The target is an mRNA interferase from an Actinomycetota bacterium, or possibly one domain of that protein. The site considered here draws on helices, strands and loops, and combines aliphatic side chains with a tyrosine, a tryptophan and several charged residues. All structures and outcomes described are computational predictions, and none has been measured.

Target sequence: MTRYGAARPARPDKVERGQIWIVDFEPVLGKEMNKERPALVLSYDILNSSGWRLATVIPFSTKRMEGNELRLEVRPPLGGLRETSFAVCDYLRTISQARLMSYLGRLPAGLISEIGERVRISLEI

Starting design, a 65-residue minibinder: MLTEKQKEVYKQLKEIAALLKEAKDFDDFKKRFEKRKDKFILKFGNNERGIAIAILIAAEILEES

Predicted complex (target, then binder):
């Protein structure tokens, strides 16, 4: 097998809702420490393609939080995730698109909708 | 199914969605939003991050309708 036999998905031309990227979040505690993790682009094209260069994302964590309905389990290979991960729906972040490092894949529409529902719950709307 | 508080928030989010559809870009949206911000719930903050979250939720509501 070549090193491309299980090739990673091609980097898309534009940021779109439903894409999962490795995101370089801002340093913690101002020590210039970068924390990279998978995140789902939840923002719609009206923002993504506007030239504003922003995206609103939901990060993933591998930590299970028993009884926390705001964390949605997503199992590989969905969205290009390599580990069972949990969408941290109460942790919305709006970031520069420049922080989207590596494209992993696309999450099925049903899961995007479930994450969006949990986001609204976490915001009490 | 929606509470009275949720109905009020939803109504205001629909108004934000209308501003977004009218705007040419984010700066134009901010200008329009600033003229009306005293009429909106500032639940997410009155900065770019909070406005982006309001845009997200407004767009989701429009998508569902």
């Amino acid at each position: 097998m070549t090193r491309y036999g299980a090739a990673r998905p091609a980097r898309p031309d534009k940021v779109e809702r439903g894409q999962i990227w490795i995101v370089d979040f801002e340093p913690v505690l101002g020590k210039e420490m970068n924390k990279e993790r998978p995140a789902l682009v939840l923002s719609y094209d009206i923002l993504n393609s506007s030239g504003w260069r922003l995206a609103t994302v939901i990060p993933f964590s591998t930590k299970r939080m028993e009884g926390n309905e705001l964390r949605l389990e997503v199992r590989p290979p969905l969205g290009g995730l390599r580990e069972t991960s949990f969408a941290v729906c109460d942790y919305l972040r709006t970031i520069s698109q420049a922080r989207l490092m590596s494209y992993l894949g696309r999450l099925p529409a049903g899961l995007i909708s479930e994450i969006g529902e949990r986001v609204r719950i976490s915001l009490e709307i | 199914m929606l509470t009275e508080k949720q109905k009020e928030v939803y109504k205001q989010l629909k108004e934000i969605a209308a501003l977004l559809k009218e705007a040419k870009d984010f700066d134009d949206f901010k200008k329009r939003f600033e003229k009306r911000k005293d009429k909106f719930i500032l639940k997410f903050g009155n900065n770019e991050r909070g406005i982006a979250i309001a845009i997200l939720i407004a767009a989701e509501i429009l998508e569902e309708s």

In the starting model, binder helix 3 lies against target L42, Y44, L92, T94, L123 and I125 and forms a salt bridge with target R120. Binder L20, F26 and F29, from helices 1 and 2, gather around target W52. Each variant is made from, and compared with, the best design so far, called the parent.

The first variant combines F44N and E64A. Binder F44, in a loop, rests on target L123, while E64 in helix 3 only grazes target R120. The pair is a predicted regression from the parent. The variant cannot be placed reliably on the target. Losing a hydrophobic contact is a plausible cause, although the two edits are not separated.

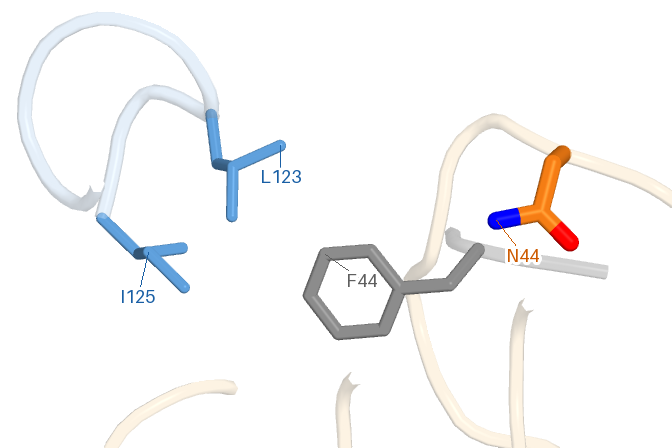
F44N, laid onto the parent's pose near target L123 and I125, with the old side chain gray, the new one orange and target residues blue. Each close-up shows one of several predicted models, with close polar atoms joined by dashes; the discussion ignores those that don't recur across predictions.

A52F and E60D both fall in helix 3, where binder A52 touches target T94, and E60 lies against target Y44 while pairing with R120. Predicted affinity following these edits turns out lower. No dependable binding geometry emerges. The phenyl ring may crowd the target strand, or the shorter aspartate may fail to reach the arginine.

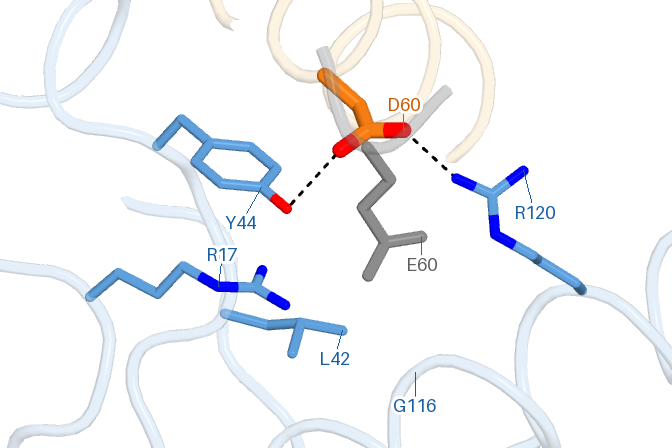
E60D, with target R17, L42, Y44, G116 and R120.

F44M alone replaces the binder loop's ring on target L123 with a flexible hydrophobic chain. With this edit, modelled binding goes down, and the placement of the binder becomes uncertain. Hydrophobic character alone seems insufficient here; the ring's shape may matter to the contact or to the loop itself.

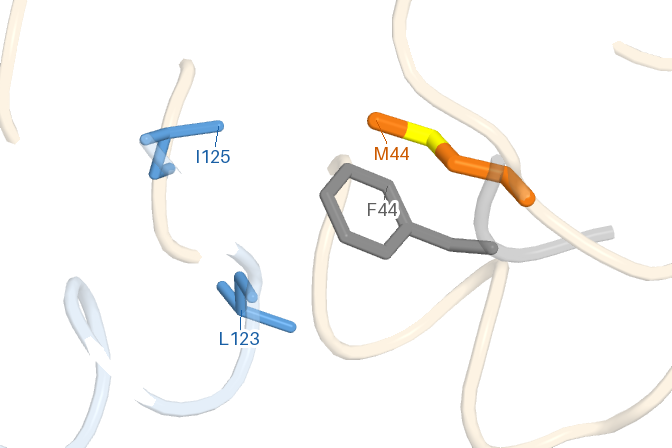
F44M, with target L123 and I125.

A23S adds a hydroxyl to a binder loop residue that has no consistent target contact. The result is a computed step back from the parent. The complex is poorly defined, and the parent's contacts do not explain the loss.

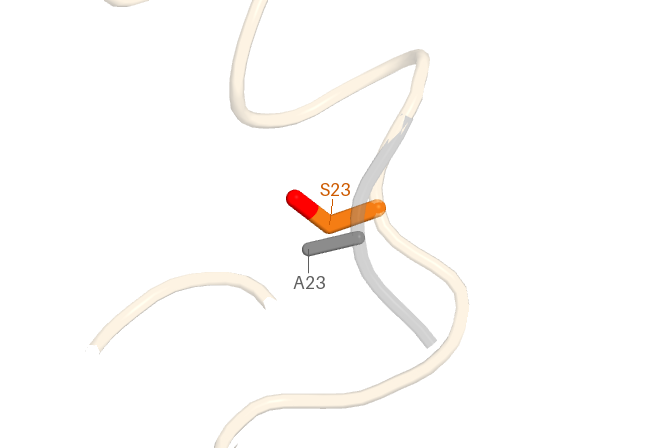
A23S, laid onto the parent's pose, with no target residue near enough to draw.

L56K puts a charge in helix 3, where the leucine sits against target L42 and Y44. Expected affinity turns out lower, with no trustworthy arrangement of the two chains. Burying an ammonium group against these side chains probably costs hydration that the site cannot repay.

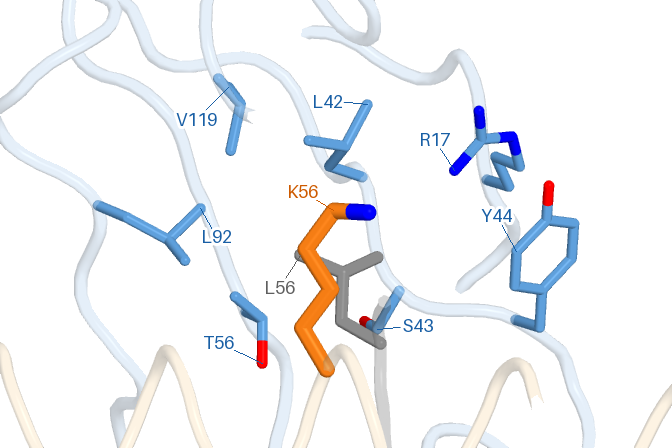
L56K, with target R17, L42, S43, Y44, T56, L92 and V119.

I57Y and A59T enlarge two helix 3 residues: I57, which touches target L123 and I125, and A59, which touches target Y44. With both edits, predicted binding goes up, and this variant becomes the parent. Binder Y57 reaches target L92, V119, R120 and L123 and hydrogen bonds to the V119 backbone, while T59 keeps the contact with target Y44. A broad ring tipped with a hydroxyl seems well suited to a nonpolar patch with accessible backbone, but the gain belongs to the pair.

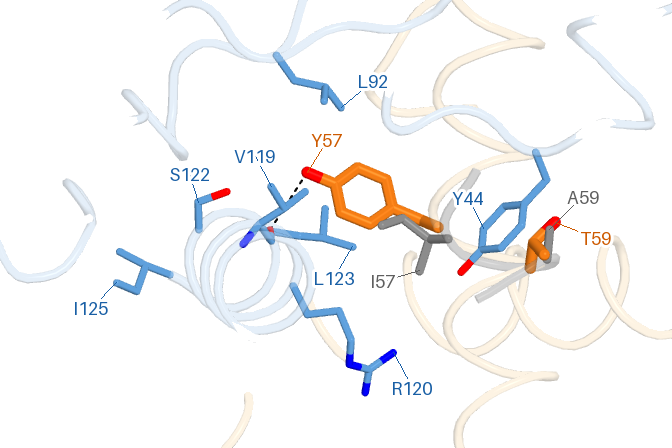
I57Y and A59T, with target Y44, L92, V119, R120, S122, L123 and I125.

E48Y replaces a helix 3 glutamate that, in this parent, leans on target W52 and hydrogen bonds to it. The prediction is essentially no change, so the parent stays. The binder shifts, leaving Y48 just brushing target L92. Binder K5, V9 and A23 gain contacts with target E124, I125 and W52 respectively, while T59 leaves target Y44. These gains and losses may cancel.

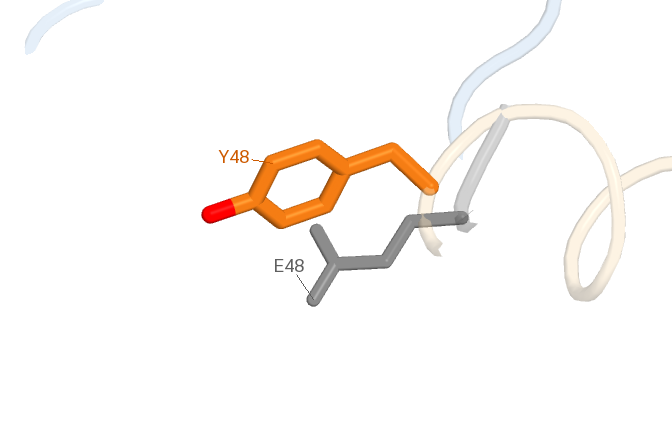
E48Y, with the parent laid onto the new pose and no target residue near enough to draw.

K30R exchanges one long cation for another in helix 2, beside target W52. Computed affinity turns out about the same, and the edit is not kept. Arginine lies against the same indole, suggesting that either side chain serves.

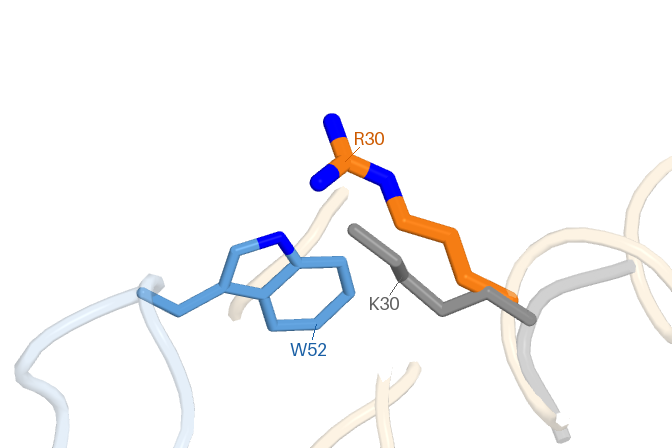
K30R, with target W52.

E48L and A52L place two leucines in helix 3. In the parent, E48 hydrogen bonds to target W52, and A52 fits against target L47 and T94. With these edits, modelled binding falls sharply, and no credible docking is found. Since binder position 48 tolerates tyrosine, crowding at position 52 is the likelier explanation, though it is not isolated.

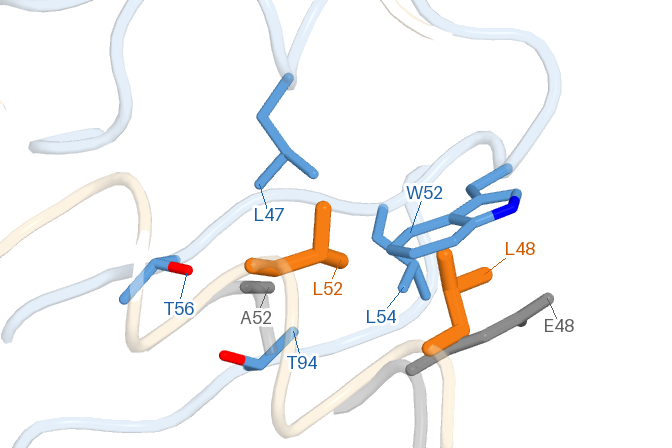
A52L and E48L, laid onto the parent's pose, with target L47, W52, L54, T56 and T94.

F26R alters a helix 2 ring that nestles among target I46, L47, S50 and W52. This is a large predicted regression, and the binder has no settled position. Arginine presumably cannot replace the ring's nonpolar surface, and it brings a charge into a mostly hydrophobic cluster.

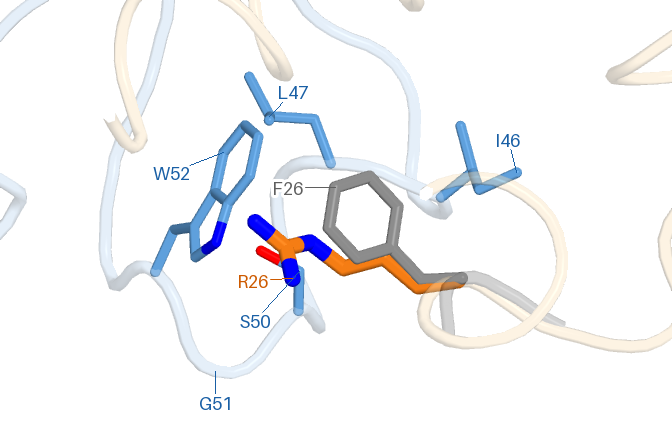
F26R, laid onto the parent's pose, with target I46, L47, S50, G51 and W52.

A52Q alone lengthens the small helix 3 residue facing target L47 and T94. Predicted affinity turns out lower. The glutamine lies on target R93 and T94 in a shifted pose, and binder K5, A23 and L62 pick up target E124, W52 and I46 respectively. Those additions do not make up the difference. Together with the phenylalanine and leucine variants, this suggests that the helix needs a small residue here to seat well.

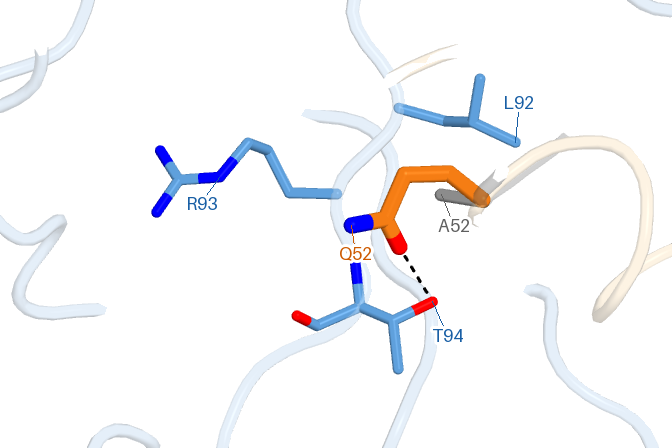
A52Q, with the parent laid onto the new pose, beside target L92, R93 and T94.

E48A and R49Q remove adjacent charges from helix 3, where E48 bonds to target W52 and R49 touches target T94. With both edits, expected binding stays roughly level, and neither is carried forward. The binder moves so that A48 meets target R93 and Q49 hydrogen bonds to the backbone of target D90. Binder A23 gains target W52, and A52 gains target L92 and R93, while I53 loses L92. The result could reflect two neutral edits or two opposing ones.

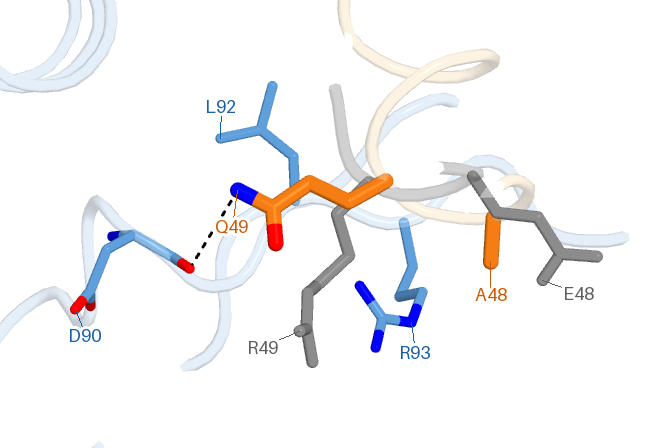
R49Q and E48A, with the parent laid onto the new pose, beside target D90, L92 and R93.

E48W and E60F turn two helix 3 glutamates into aromatics. E48 contacts target W52; E60 now pairs with target R17 and both touches and hydrogen bonds to target Y44. The variant is a steep computed regression, without a reliable bound structure. Phenylalanine can make neither of E60's polar interactions, which may account for the drop, although the bulky tryptophan could contribute.

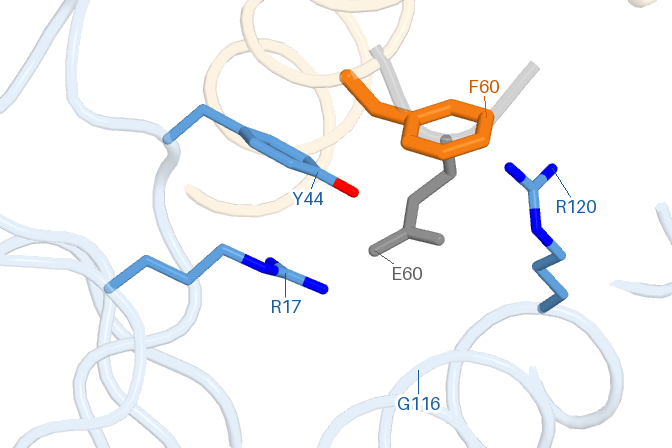
E60F, with target R17, Y44, G116 and R120.

R49Q alone replaces the helix 3 arginine lying on target T94. Modelled affinity turns out higher, and the edit joins I57Y and A59T in the parent. In a shifted pose, Q49 only skims target D90, Y91, L92 and L123, but binder E48 forms a salt bridge with target R93. Binder A23 and A52 gain target W52 and L92 respectively, while I53 loses target L92 and T59 loses target Y44. The arginine lies near target R93 in the starting model, so removing it may relieve repulsion and let E48 pair. That would also explain why the gain is absent when E48A accompanies it.

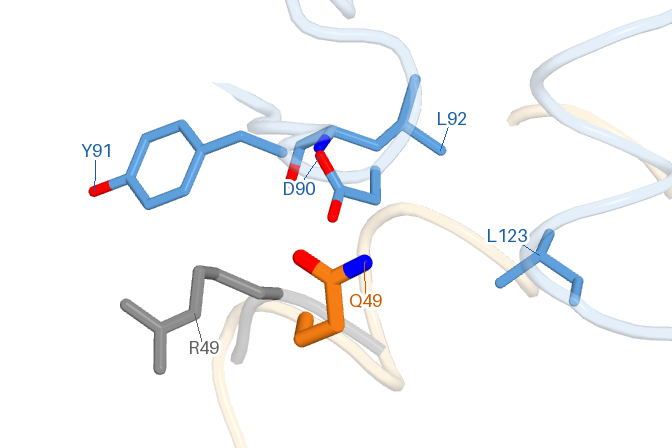
R49Q, with the parent laid onto the new pose, beside target D90, Y91, L92 and L123.

I53L and E60R combine a change of branching with a charge reversal in helix 3. I53 touches target L123, and E60 hydrogen bonds to target Y44 and pairs with R120. With these edits, predicted binding goes down. L53 keeps its partner, and R60 still lies on target Y44 but makes neither polar interaction. Binder Y57 gains a hydrogen bond to the target R120 backbone, while L56 loses target L92. The charge reversal is the likelier cause, but I53L cannot be excluded.

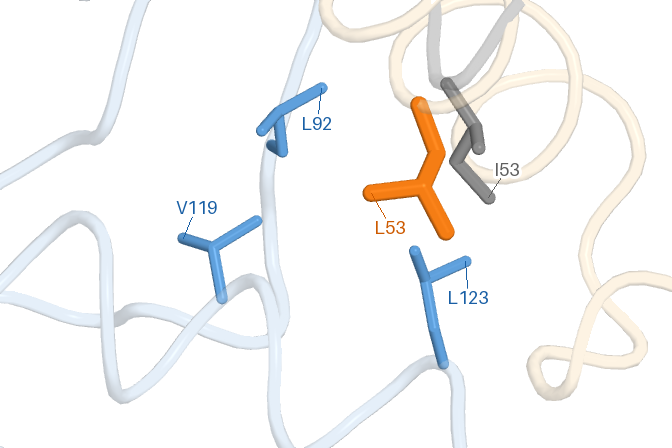
I53L, with target L92, V119 and L123.

T59K puts a long cation in helix 3, where threonine now touches target I46. The prediction is a large regression. Lysine lies along target Y44 instead, binder I55 loses target T94, and binder E63 loses its hydrogen bond to the target I46 backbone, although it also moves away from the like charge of target D45. A compact residue at position 59 probably lets the helix stay close to this surface.

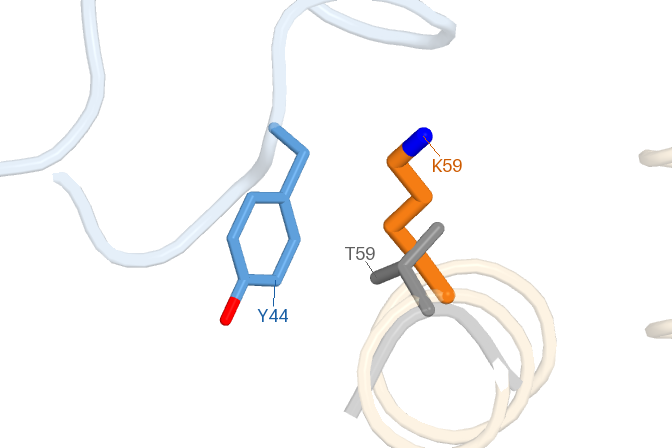
T59K, with the parent laid onto the new pose, beside target Y44.

L56K is next made in the current parent, whose helix 3 leucine contacts target L42, Y44 and L92. Computed affinity turns out far lower, and no convincing complex forms. Losses in both backgrounds support the inference that this position needs a nonpolar side chain.

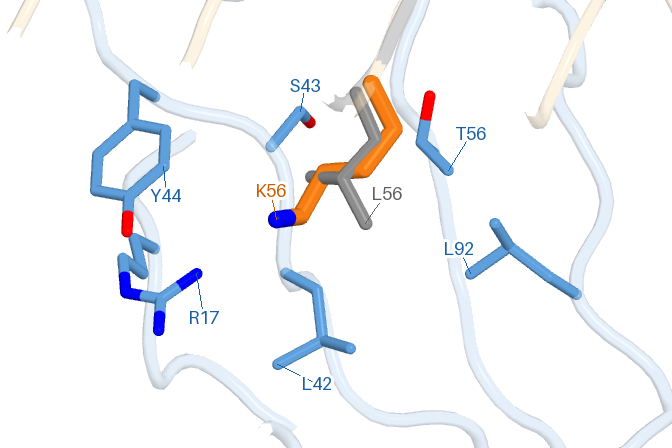
L56K, with target R17, L42, S43, Y44, T56 and L92.

A23D and K24D place two carboxylates in the binder loop between helices 1 and 2. A23 now rests on target W52, which K24 touches lightly. With these edits, expected binding drops steeply, and the binder's placement is unresolved. The charges may be poorly accommodated beside the indole, or may distort the loop; their individual effects are unknown.

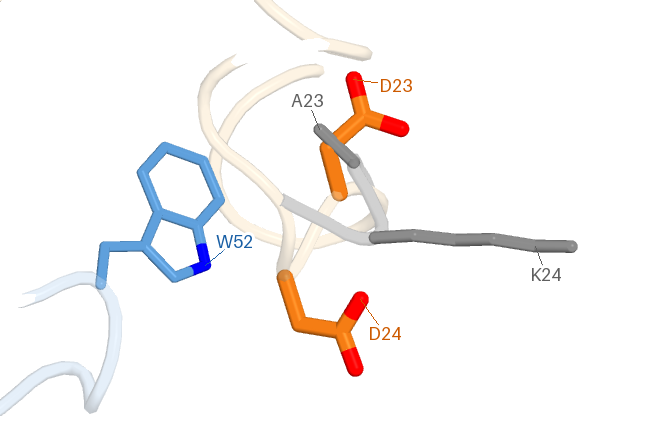
A23D and K24D, laid onto the parent's pose, with target W52.

G45K gives a side chain to a glycine in the binder loop before helix 3, which has no persistent target contact. The variant is a large predicted improvement and becomes the parent. K45 makes no steady contact either. Elsewhere, binder K5 pairs with target E124 and binder L42 meets target I125, while binder F44 leaves target L123 and E63 moves away from target D45. Replacing glycine may restrict or reshape the loop, but direct contacts do not explain the size of the gain.

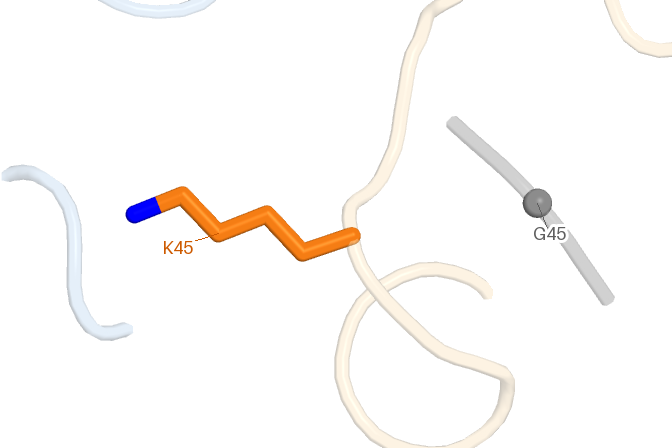
G45K, with the parent laid onto the new pose and no target residue near enough to draw.

The best design overall carries G45K, R49Q, I57Y and A59T. It is predicted to bind far better than the starting design, and its interface is modelled with confidence.

Final sequence: MLTEKQKEVYKQLKEIAALLKEAKDFDDFKKRFEKRKDKFILKFKNNEQGIAIAILYATEILEES

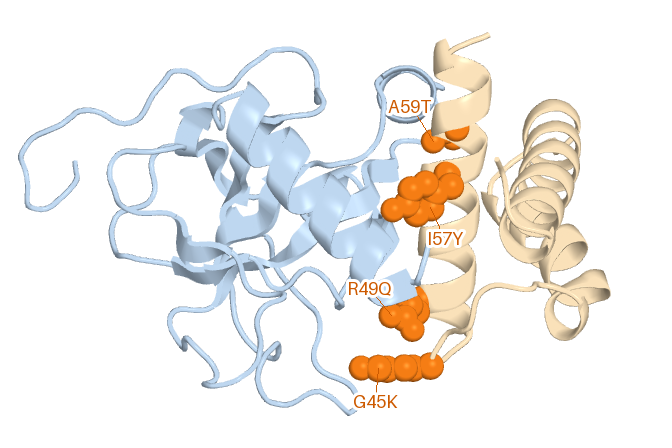
The whole final complex, with the target pale blue, the binder pale orange and the side chains that differ from the start as orange spheres.

Against this target, the predictions favor a helix with a hydrophobic center and polar partners on either side. Binder L56 covers target L42, Y44 and L92, binder I53 meets target L123, and Y57, introduced together with T59, spans target V119, R120, L123 and I125. Compact residues are preferred beside them, with alanine at binder position 52 and threonine over lysine at 59. Binder E48 and E60 complement target R93 and R120, with E60 also bonding to target Y44, and neutral glutamine is favored over arginine at binder position 49.

The predictions also favor a nonpolar cradle for target W52, formed by binder L20, A23, F26 and F29. In the binder loop before helix 3, they favor lysine over glycine at 45 and, at least in the starting design, phenylalanine at 44, although neither holds a steady target contact in the final model. They disfavor positive charge at binder positions 26, 56 and 59 and larger side chains at 52. An acidic pair at 23 and 24 is also disfavored, as is every variant that replaces E60, though each of those carries a second edit.